The target is a bacterial four helix bundle protein.

Target sequence: MRIFIRVNLKRGCRATLYLLRGFGVMREFDHERLNVYQRSICFVAWTSELLDSIPKSQSVHNQLDRASTSVPLNIAEGNGKYKEADRCKYFNTARGSALECAACLDVMVAKGLLDRELAKTGKQTLIQIVSMLVGLIRSNSAGRTH

Starting minibinder: NELEKIINDIKLLLFGALTDFVFKIKKESGGNIDSSSQEIINKAIDAYEEVDDKLDELLDKIEEAEQ

Structure prediction before any mutation:
Amino acid sequence: MRIFIRVNLKRGCRATLYLLRGFGVMREFDHERLNVYQRSICFVAWTSELLDSIPKSQSVHNQLDRASTSVPLNIAEGNGKYKEADRCKYFNTARGSALECAACLDVMVAKGLLDRELAKTGKQTLIQIVSMLVGLIRSNSAGRTH
Amino acid sequence: NELEKIINDIKLLLFGALTDFVFKIKKESGGNIDSSSQEIINKAIDAYEEVDDKLDELLDKIEEAEQ
């Protein structure tokens, strides 16, 4: 009898809440103060348990792992750039990676690897991350219109 | 069963609502939370965790009754 690994994400949710309790504590690096950075780290914490439940033989496992990690790393790198154009390049890469995460969740649902409501929870977080990144890009773009 | 699914769906709704609430507070404060706002956040998290633990206890009782 094959035992399905129960994916309840309680560990991932509690890891997210632990991070949220620390919001307002002085951070040493400037990028750590960004709401979008903090939210992207929370998303990484949330997906950690999900990735443990998905067979590593599924290519979407590795795609989500890489894309979810890429989001905060590109935010940190972009925030450290002096030129606005360089900052926007990295923020836009982070935005693309967040969109890739959303697509990975859809693929997992389609393959029967992830519950639809659980994917919806992750996608709601990713929508917020994308929205914050669009705002950062706009604030760092000279002469831009919408 | 359907009752277990409903309870799990409620747990997901509560988590999403809590995190949305926290980030709305942070967005309105410009990303830097003063200590009084952090205290409100911590109390909301405490309340969520208490409810979430009760829902897990309810799931456990439902699973026991199904045996």
């Amino acid at each position: 009898m094959r035992i399905f690994i129960r994916v309840n994400l309680k560990r991932g949710c509690r890891a997210t809440l632990y991070l949220l309790r620390g919001f307002g504590v002085m951070r040493e690096f400037d990028h750590e103060r960004l709401n979008v950075y903090q939210r992207s780290i929370c998303f990484v914490a949330w997906t950690s348990e999900l990735l443990d439940s998905i067979p590593k033989s599924q290519s979407v496992h590795n795609q989500l792992d890489r894309a979810s990690t890429s989001v905060p790393l590109n935010i940190a790198e972009g925030n450290g750039k002096y030129k606005e154009a360089d900052r926007c390049k990295y923020f836009n890469t982070a935005r693309g990676s967040a969109l890739e995460c959303a697509a990975c969740l859809d693929v997992m649902v389609a393959k029967g690897l992830l519950d639809r409501e659980l994917a919806k929870t992750g996608k709601q977080t990713l929508i917020q991350i994308v929205s914050m990144l669009v705002g950062l890009i706009r604030s760092n773009s000279a002469g831009r219109t919408h | 069963n359907e009752l277990e699914k409903i309870i799990n769906d409620i747990k997901l709704l509560l988590f999403g609502a809590l995190t949305d609430f926290v980030f709305k507070i942070k967005k309105e404060s410009g990303g830097n939370i003063d200590s009084s706002s952090q205290e409100i956040i911590n109390k909301a998290i405490d309340a969520y965790e208490e409810v979430d633990d009760k829902l897990d206890e309810l799931l456990d009782k439902i699973e026991e009754a199904e045996q």

All structures and binding effects described here are computed predictions, not measurements.

Where does a variant with binder Gly16 to Ala land relative to the starting design, our first reference? Below it, in predicted binding. Gly16, in the binder's first helix, has no steady target contact, yet with alanine the model finds no convincing pose. The contacts don't explain why, and the reference stays.

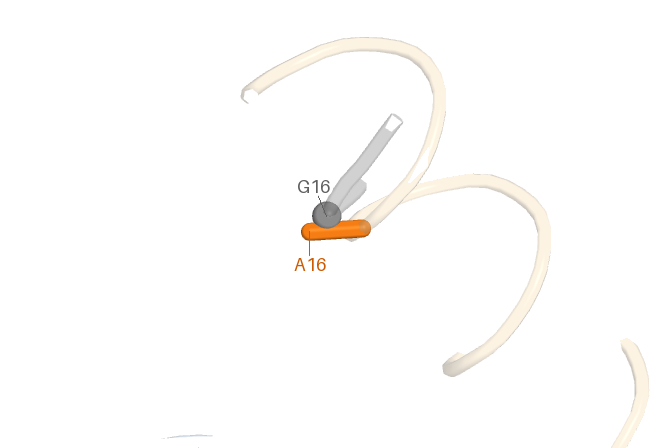
Gly16 to Ala, with no target residue near enough to draw; close-ups show old side chains in gray, new ones in orange and target residues in blue. Only one of the repeated predictions is pictured each time, with dashes for its possible hydrogen bonds; the text counts only contacts that most of the models share.

In the model, does combining Leu12 to Trp with Lys43 to Asp tighten or loosen the complex? It tightens it, and this variant becomes the reference. Leu12 rests against target Glu117 and Leu118. In a shifted pose, Trp12 lies against target Trp46, Glu49, Leu50 and Leu118 and hydrogen bonds to the Trp46 backbone, while binder Phe15 gains target Cys42 and Ala45. Position 43 has no steady contact either way. The new seating may be what helps, though neither mutation is tested alone.

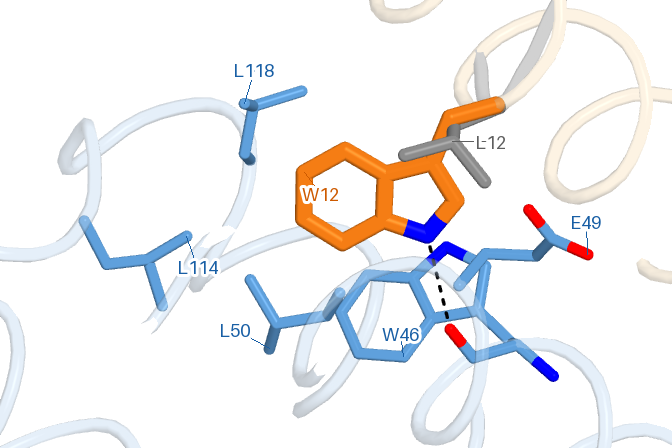
Leu12 to Trp near target Trp46, Glu49, Leu50 and Leu118, with the old binder laid onto the new pose.

Might Lys5 to Arg, Leu13 to Arg, Phe15 to Tyr and Gly16 to Ala together be expected to bind more poorly? No; this variant should bind better, and all four mutations carry forward. Tyr15 keeps phenylalanine's packing with target Cys13, Leu17, Cys42 and Ala45, loses Trp46, and adds a hydrogen bond to Thr16, a plausible source of the gain. Arg13 only grazes target Leu118, where leucine nestled, and position 5 stays clear of the target. Ala16, unfavorable earlier, is accommodated here, just brushing target Trp46.

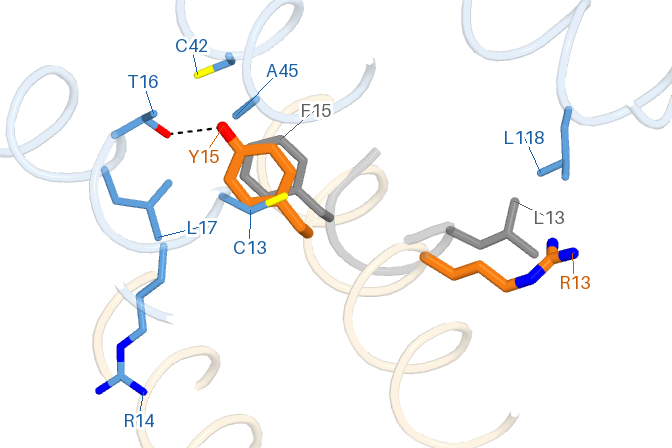
Phe15 to Tyr and Leu13 to Arg, with target Cys13, Thr16, Leu17, Cys42, Ala45 and Leu118.

Does predicted binding get worse or better with Phe23 to Arg, Lys26 to Asn, Ile45 to Glu and Asp46 to Tyr? Much worse, with no reliable pose, so the reference stays. In it, Phe23 lies against target Leu20, Asn35, Gln38 and Arg39, and Lys26 hydrogen bonds to that Gln38. On the second helix, Ile45 covers target Leu17, Leu20 and Arg21, and Asp46 pairs with Arg21. Putting charges at two hydrophobic contacts is a likely cost.

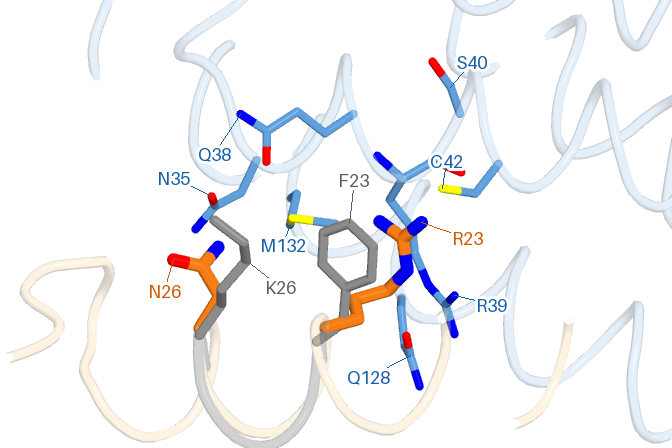
Phe23 to Arg and Lys26 to Asn near target Asn35, Gln38 and Arg39, with the variant laid onto the earlier pose.

Where does Tyr15 to Arg with Leu59 to Phe land against the reference? Far below it in the prediction, with no credible complex. Leu59 has no steady target contact, so suspicion falls on position 15, where a flexible cation replaces a ring seated among the largely nonpolar target Cys13, Leu17, Cys42 and Ala45.

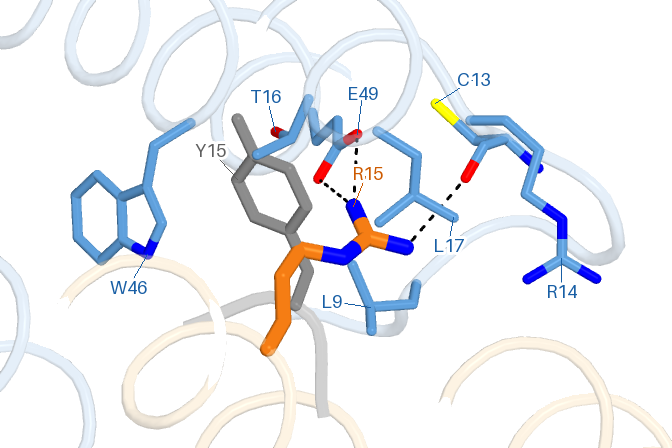
Tyr15 to Arg, with target Cys13, Thr16, Leu17 and Trp46.

Do Tyr15 to His, Asp20 to Trp, Ile45 to Val and Leu59 to Ile tighten or loosen the modelled complex? They loosen it greatly, leaving no trustworthy pose. Histidine is smaller and more polar than the tyrosine it replaces, and tryptophan cannot reproduce Asp20's salt bridge to target Arg39. Valine also trims a packing side chain, so the blame cannot be assigned.

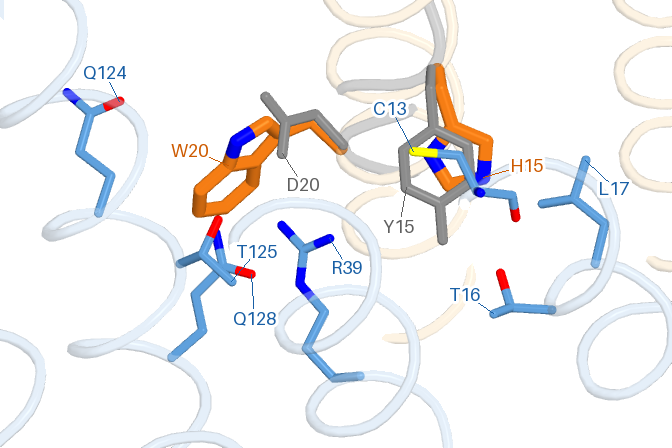
Tyr15 to His and Asp20 to Trp near target Cys13, Thr16, Leu17 and Arg39, with the variant laid onto the earlier pose.

Should we expect poorer binding from Ala16 to Leu, Lys26 to Asn, Asp60 to Tyr and Glu64 to Lys? Yes, far poorer, and the model cannot place the binder with confidence. Leucine may crowd the spot where Ala16 skims target Trp46. Asparagine may fall short of target Asn35 and Gln38, which Lys26 reaches, and Asp60's salt bridge to target Arg6 is forfeited.

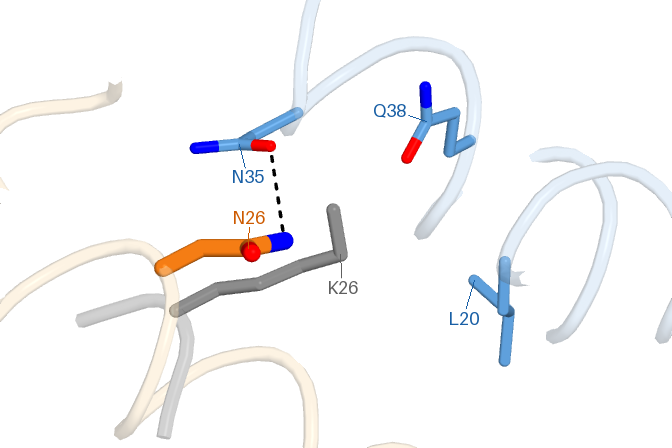
Lys26 to Asn, with target Leu20, Asn35 and Gln38.

Is binding likely to get worse or better with Asn8 to Arg, Lys26 to Met, Asp46 to Leu and Glu63 to Thr? Much worse, most likely, as no dependable pose emerges. Asn8 and Glu63 have no steady target partners. Methionine has roughly lysine's reach but lacks its amine for bonding to target Gln38, and leucine cannot form a salt bridge with target Arg21.

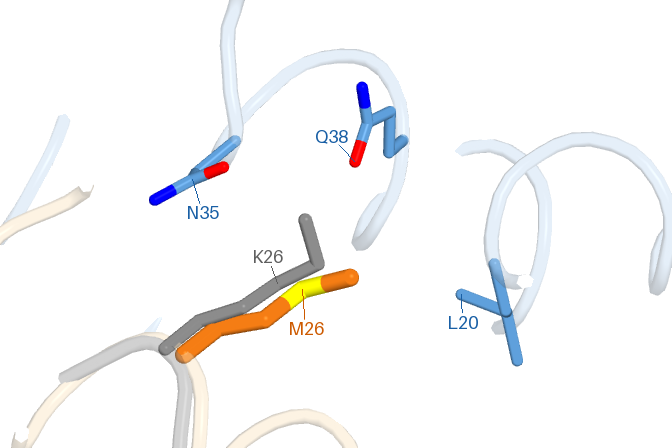
Lys26 to Met, with target Leu20, Asn35 and Gln38.

Where does the variant with Asp46 to Phe, Asp56 to Ala, Glu63 to Asn and Glu64 to Pro land? On par in predicted binding, so the reference stays. Phe46 gives up the salt bridge to target Arg21 and finds no replacement, while the other three positions remain off the interface. That bridge looks dispensable, although a new one between binder Arg13 and target Asp115 may compensate.

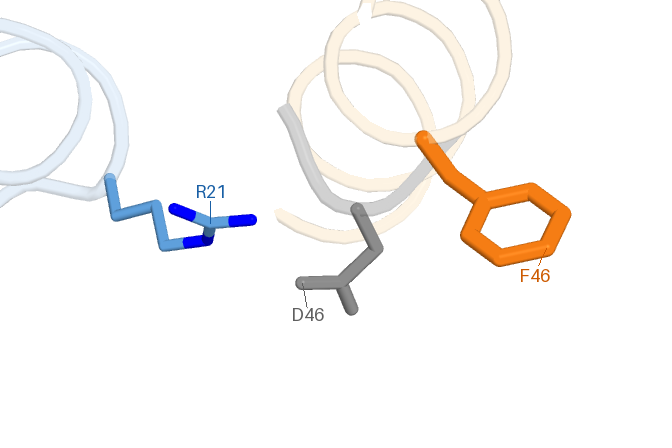
Asp46 to Phe, with target Arg21.

In the model, does Trp12 to Arg with Glu64 to Val tighten or loosen the complex? It loosens it, and the variant is set aside. Arg12 lies along target Glu117 and Leu118, abandoning tryptophan's contacts with Trp46, Glu49 and Leu50, and binder Tyr15 loses target Cys42 and Ala45. Since position 64 makes no steady contact, the likelier cause is a charge at a site that prefers hydrophobic packing.

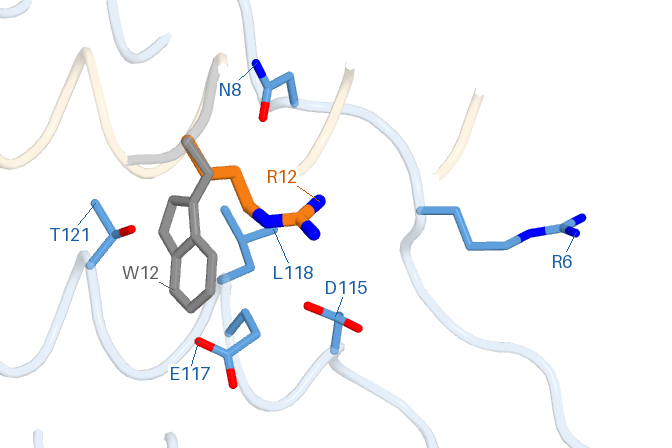
Trp12 to Arg near target Glu117 and Leu118, with the old binder laid onto the new pose.

Might Asn8 to Gln, Phe23 to Leu, Ile45 to Val and Asp46 to Tyr be expected to weaken binding? Yes, severely; no pose is convincing. Leucine preserves hydrophobicity at position 23, but may not span target Leu20, Asn35, Gln38 and Arg39 as the flat ring does. The accompanying mutations keep that an inference.

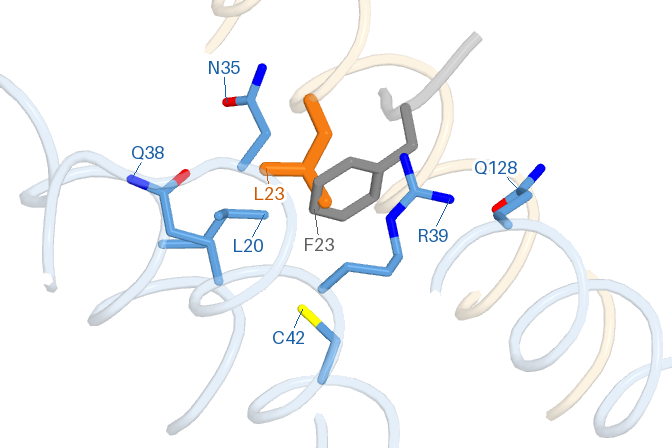
Phe23 to Leu, with target Leu20, Asn35, Gln38 and Arg39.

Does predicted binding get worse or better with Val22 to Thr and Ile45 to Val? Most likely neither, and the reference is kept. Threonine, shaped much like valine, still touches target Leu20, and Val45 retains target Leu17, Leu20 and Arg21. This suggests that the earlier losses involving Val45 owe more to its companion mutations.

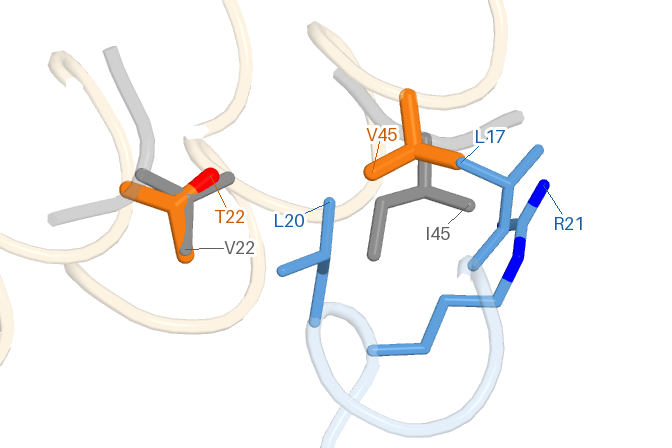
Ile45 to Val and Val22 to Thr, with target Leu17, Leu20 and Arg21.

Where does Trp12 to Leu alone land relative to the reference? Far above it in predicted binding, making it the new reference. The restored leucine keeps tryptophan's neighbors, target Trp46, Glu49, Leu50 and Leu118, rather than returning to its starting position, and hydrogen bonds to Trp46 through its own backbone. Binder Arg13 gains a salt bridge to target Asp115. A compact hydrophobe apparently fits this site better than a bulky indole, even though tryptophan arrived with an earlier improvement.

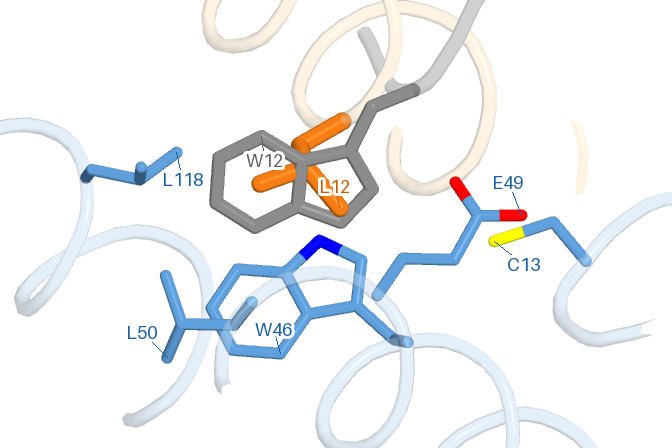
Trp12 to Leu, with target Trp46, Glu49, Leu50 and Leu118.

Do binder Glu49 to Trp and Asp52 to Asn tighten or loosen the computed complex? They loosen it, so neither is kept. Trp49 spreads over target Arg14, Leu17, Tyr18 and Arg21 and hydrogen bonds to the Arg14 backbone. However, Glu49's salt bridge to Arg21 and Asp52's to Arg14 both disappear. On this basic patch, extra packing seems a poor trade for negative charge.

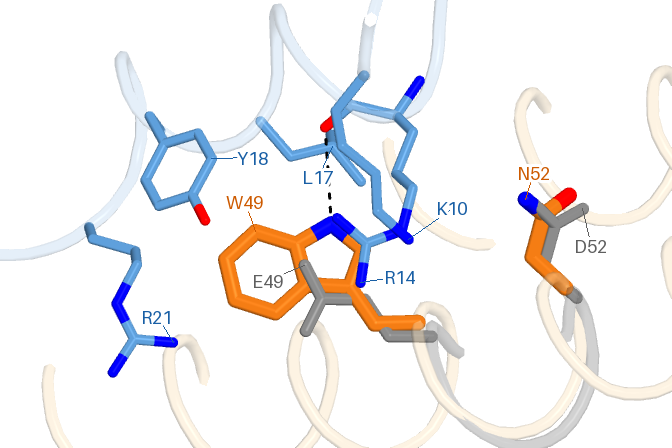
Glu49 to Trp and Asp52 to Asn, with target Arg14, Leu17, Tyr18 and Arg21.

Would Arg13 to His with Asp53 to Tyr be expected to bind more poorly? No; binding should be similar, and the reference stands. His13 stays against target Glu117 and Leu118, exchanging the Asp115 salt bridge for a hydrogen bond to Thr121. Tyr53 loses aspartate's bridge to target Arg14, but binder Asp56 picks one up, perhaps balancing the loss.

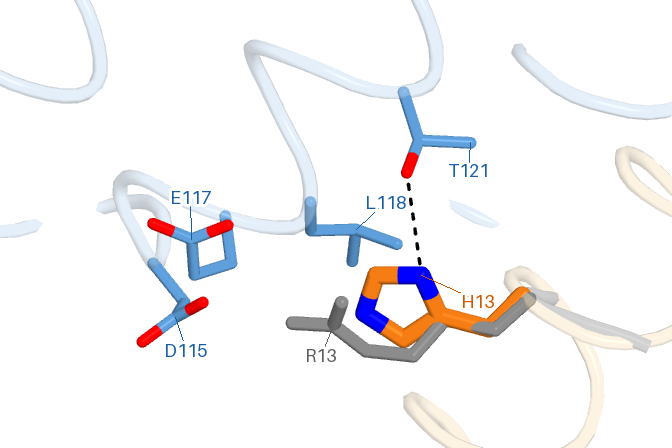
Arg13 to His, with target Asp115, Glu117, Leu118 and Thr121.

Is binding predicted to get worse or better with Ala16 to Ser, Asp20 to Ser, Lys26 to Glu and Asp46 to Asn? Much worse, without a reliable pose. The acids that pair with target Arg39 and Arg21 are neutralized, and the charge beside target Asn35 and Gln38 is reversed. Any of these could contribute.

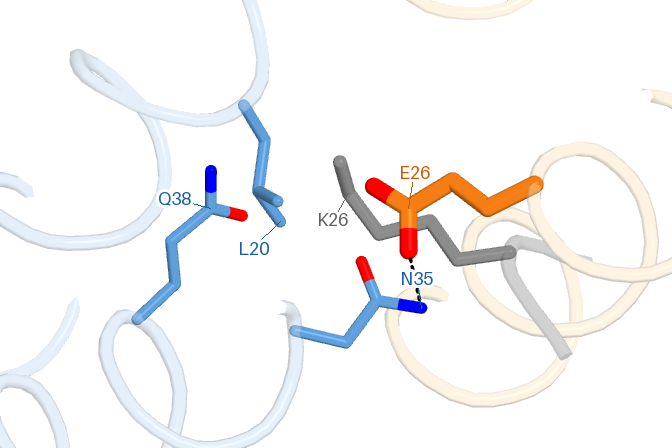
Lys26 to Glu, with target Leu20, Asn35 and Gln38.

The best design overall is the Trp12 to Leu variant, predicted to bind far better than the start. It carries Lys5 to Arg, Leu13 to Arg, Phe15 to Tyr, Gly16 to Ala and Lys43 to Asp.

Final sequence: NELERIINDIKLRLYAALTDFVFKIKKESGGNIDSSSQEIINDAIDAYEEVDDKLDELLDKIEEAEQ

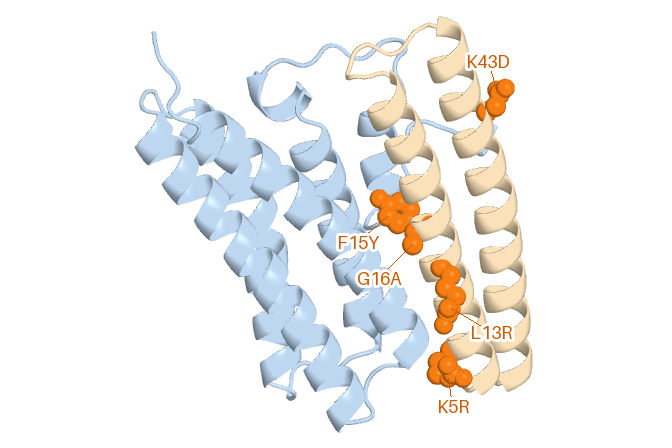
The final complex, with the target in pale blue, the binder in pale orange and side chains that differ from the start as orange spheres.

For this target, the predictions favor a hydrophobic core to the interface. Binder position 12 does best with leucine against target Trp46, Leu50 and Leu118. Position 15 suits tyrosine, packing by target Cys13 and Cys42 and bonding to Thr16. Position 23 favors phenylalanine between target Leu20 and Arg39, and position 45 accepts isoleucine or valine over target Leu17 and Leu20.

Around that core, the predictions favor acids at binder positions 20, 49 and 52, facing target Arg39, Arg21 and Arg14, and lysine at 26 beside target Asn35 and Gln38. Positions 13, 46 and 53 appear more forgiving. They argue against charge at the hydrophobic positions, tryptophan's bulk at 12 and, tentatively, anything larger than alanine at 16. Apart from leucine at 12, these preferences rest largely on mutations made in combination.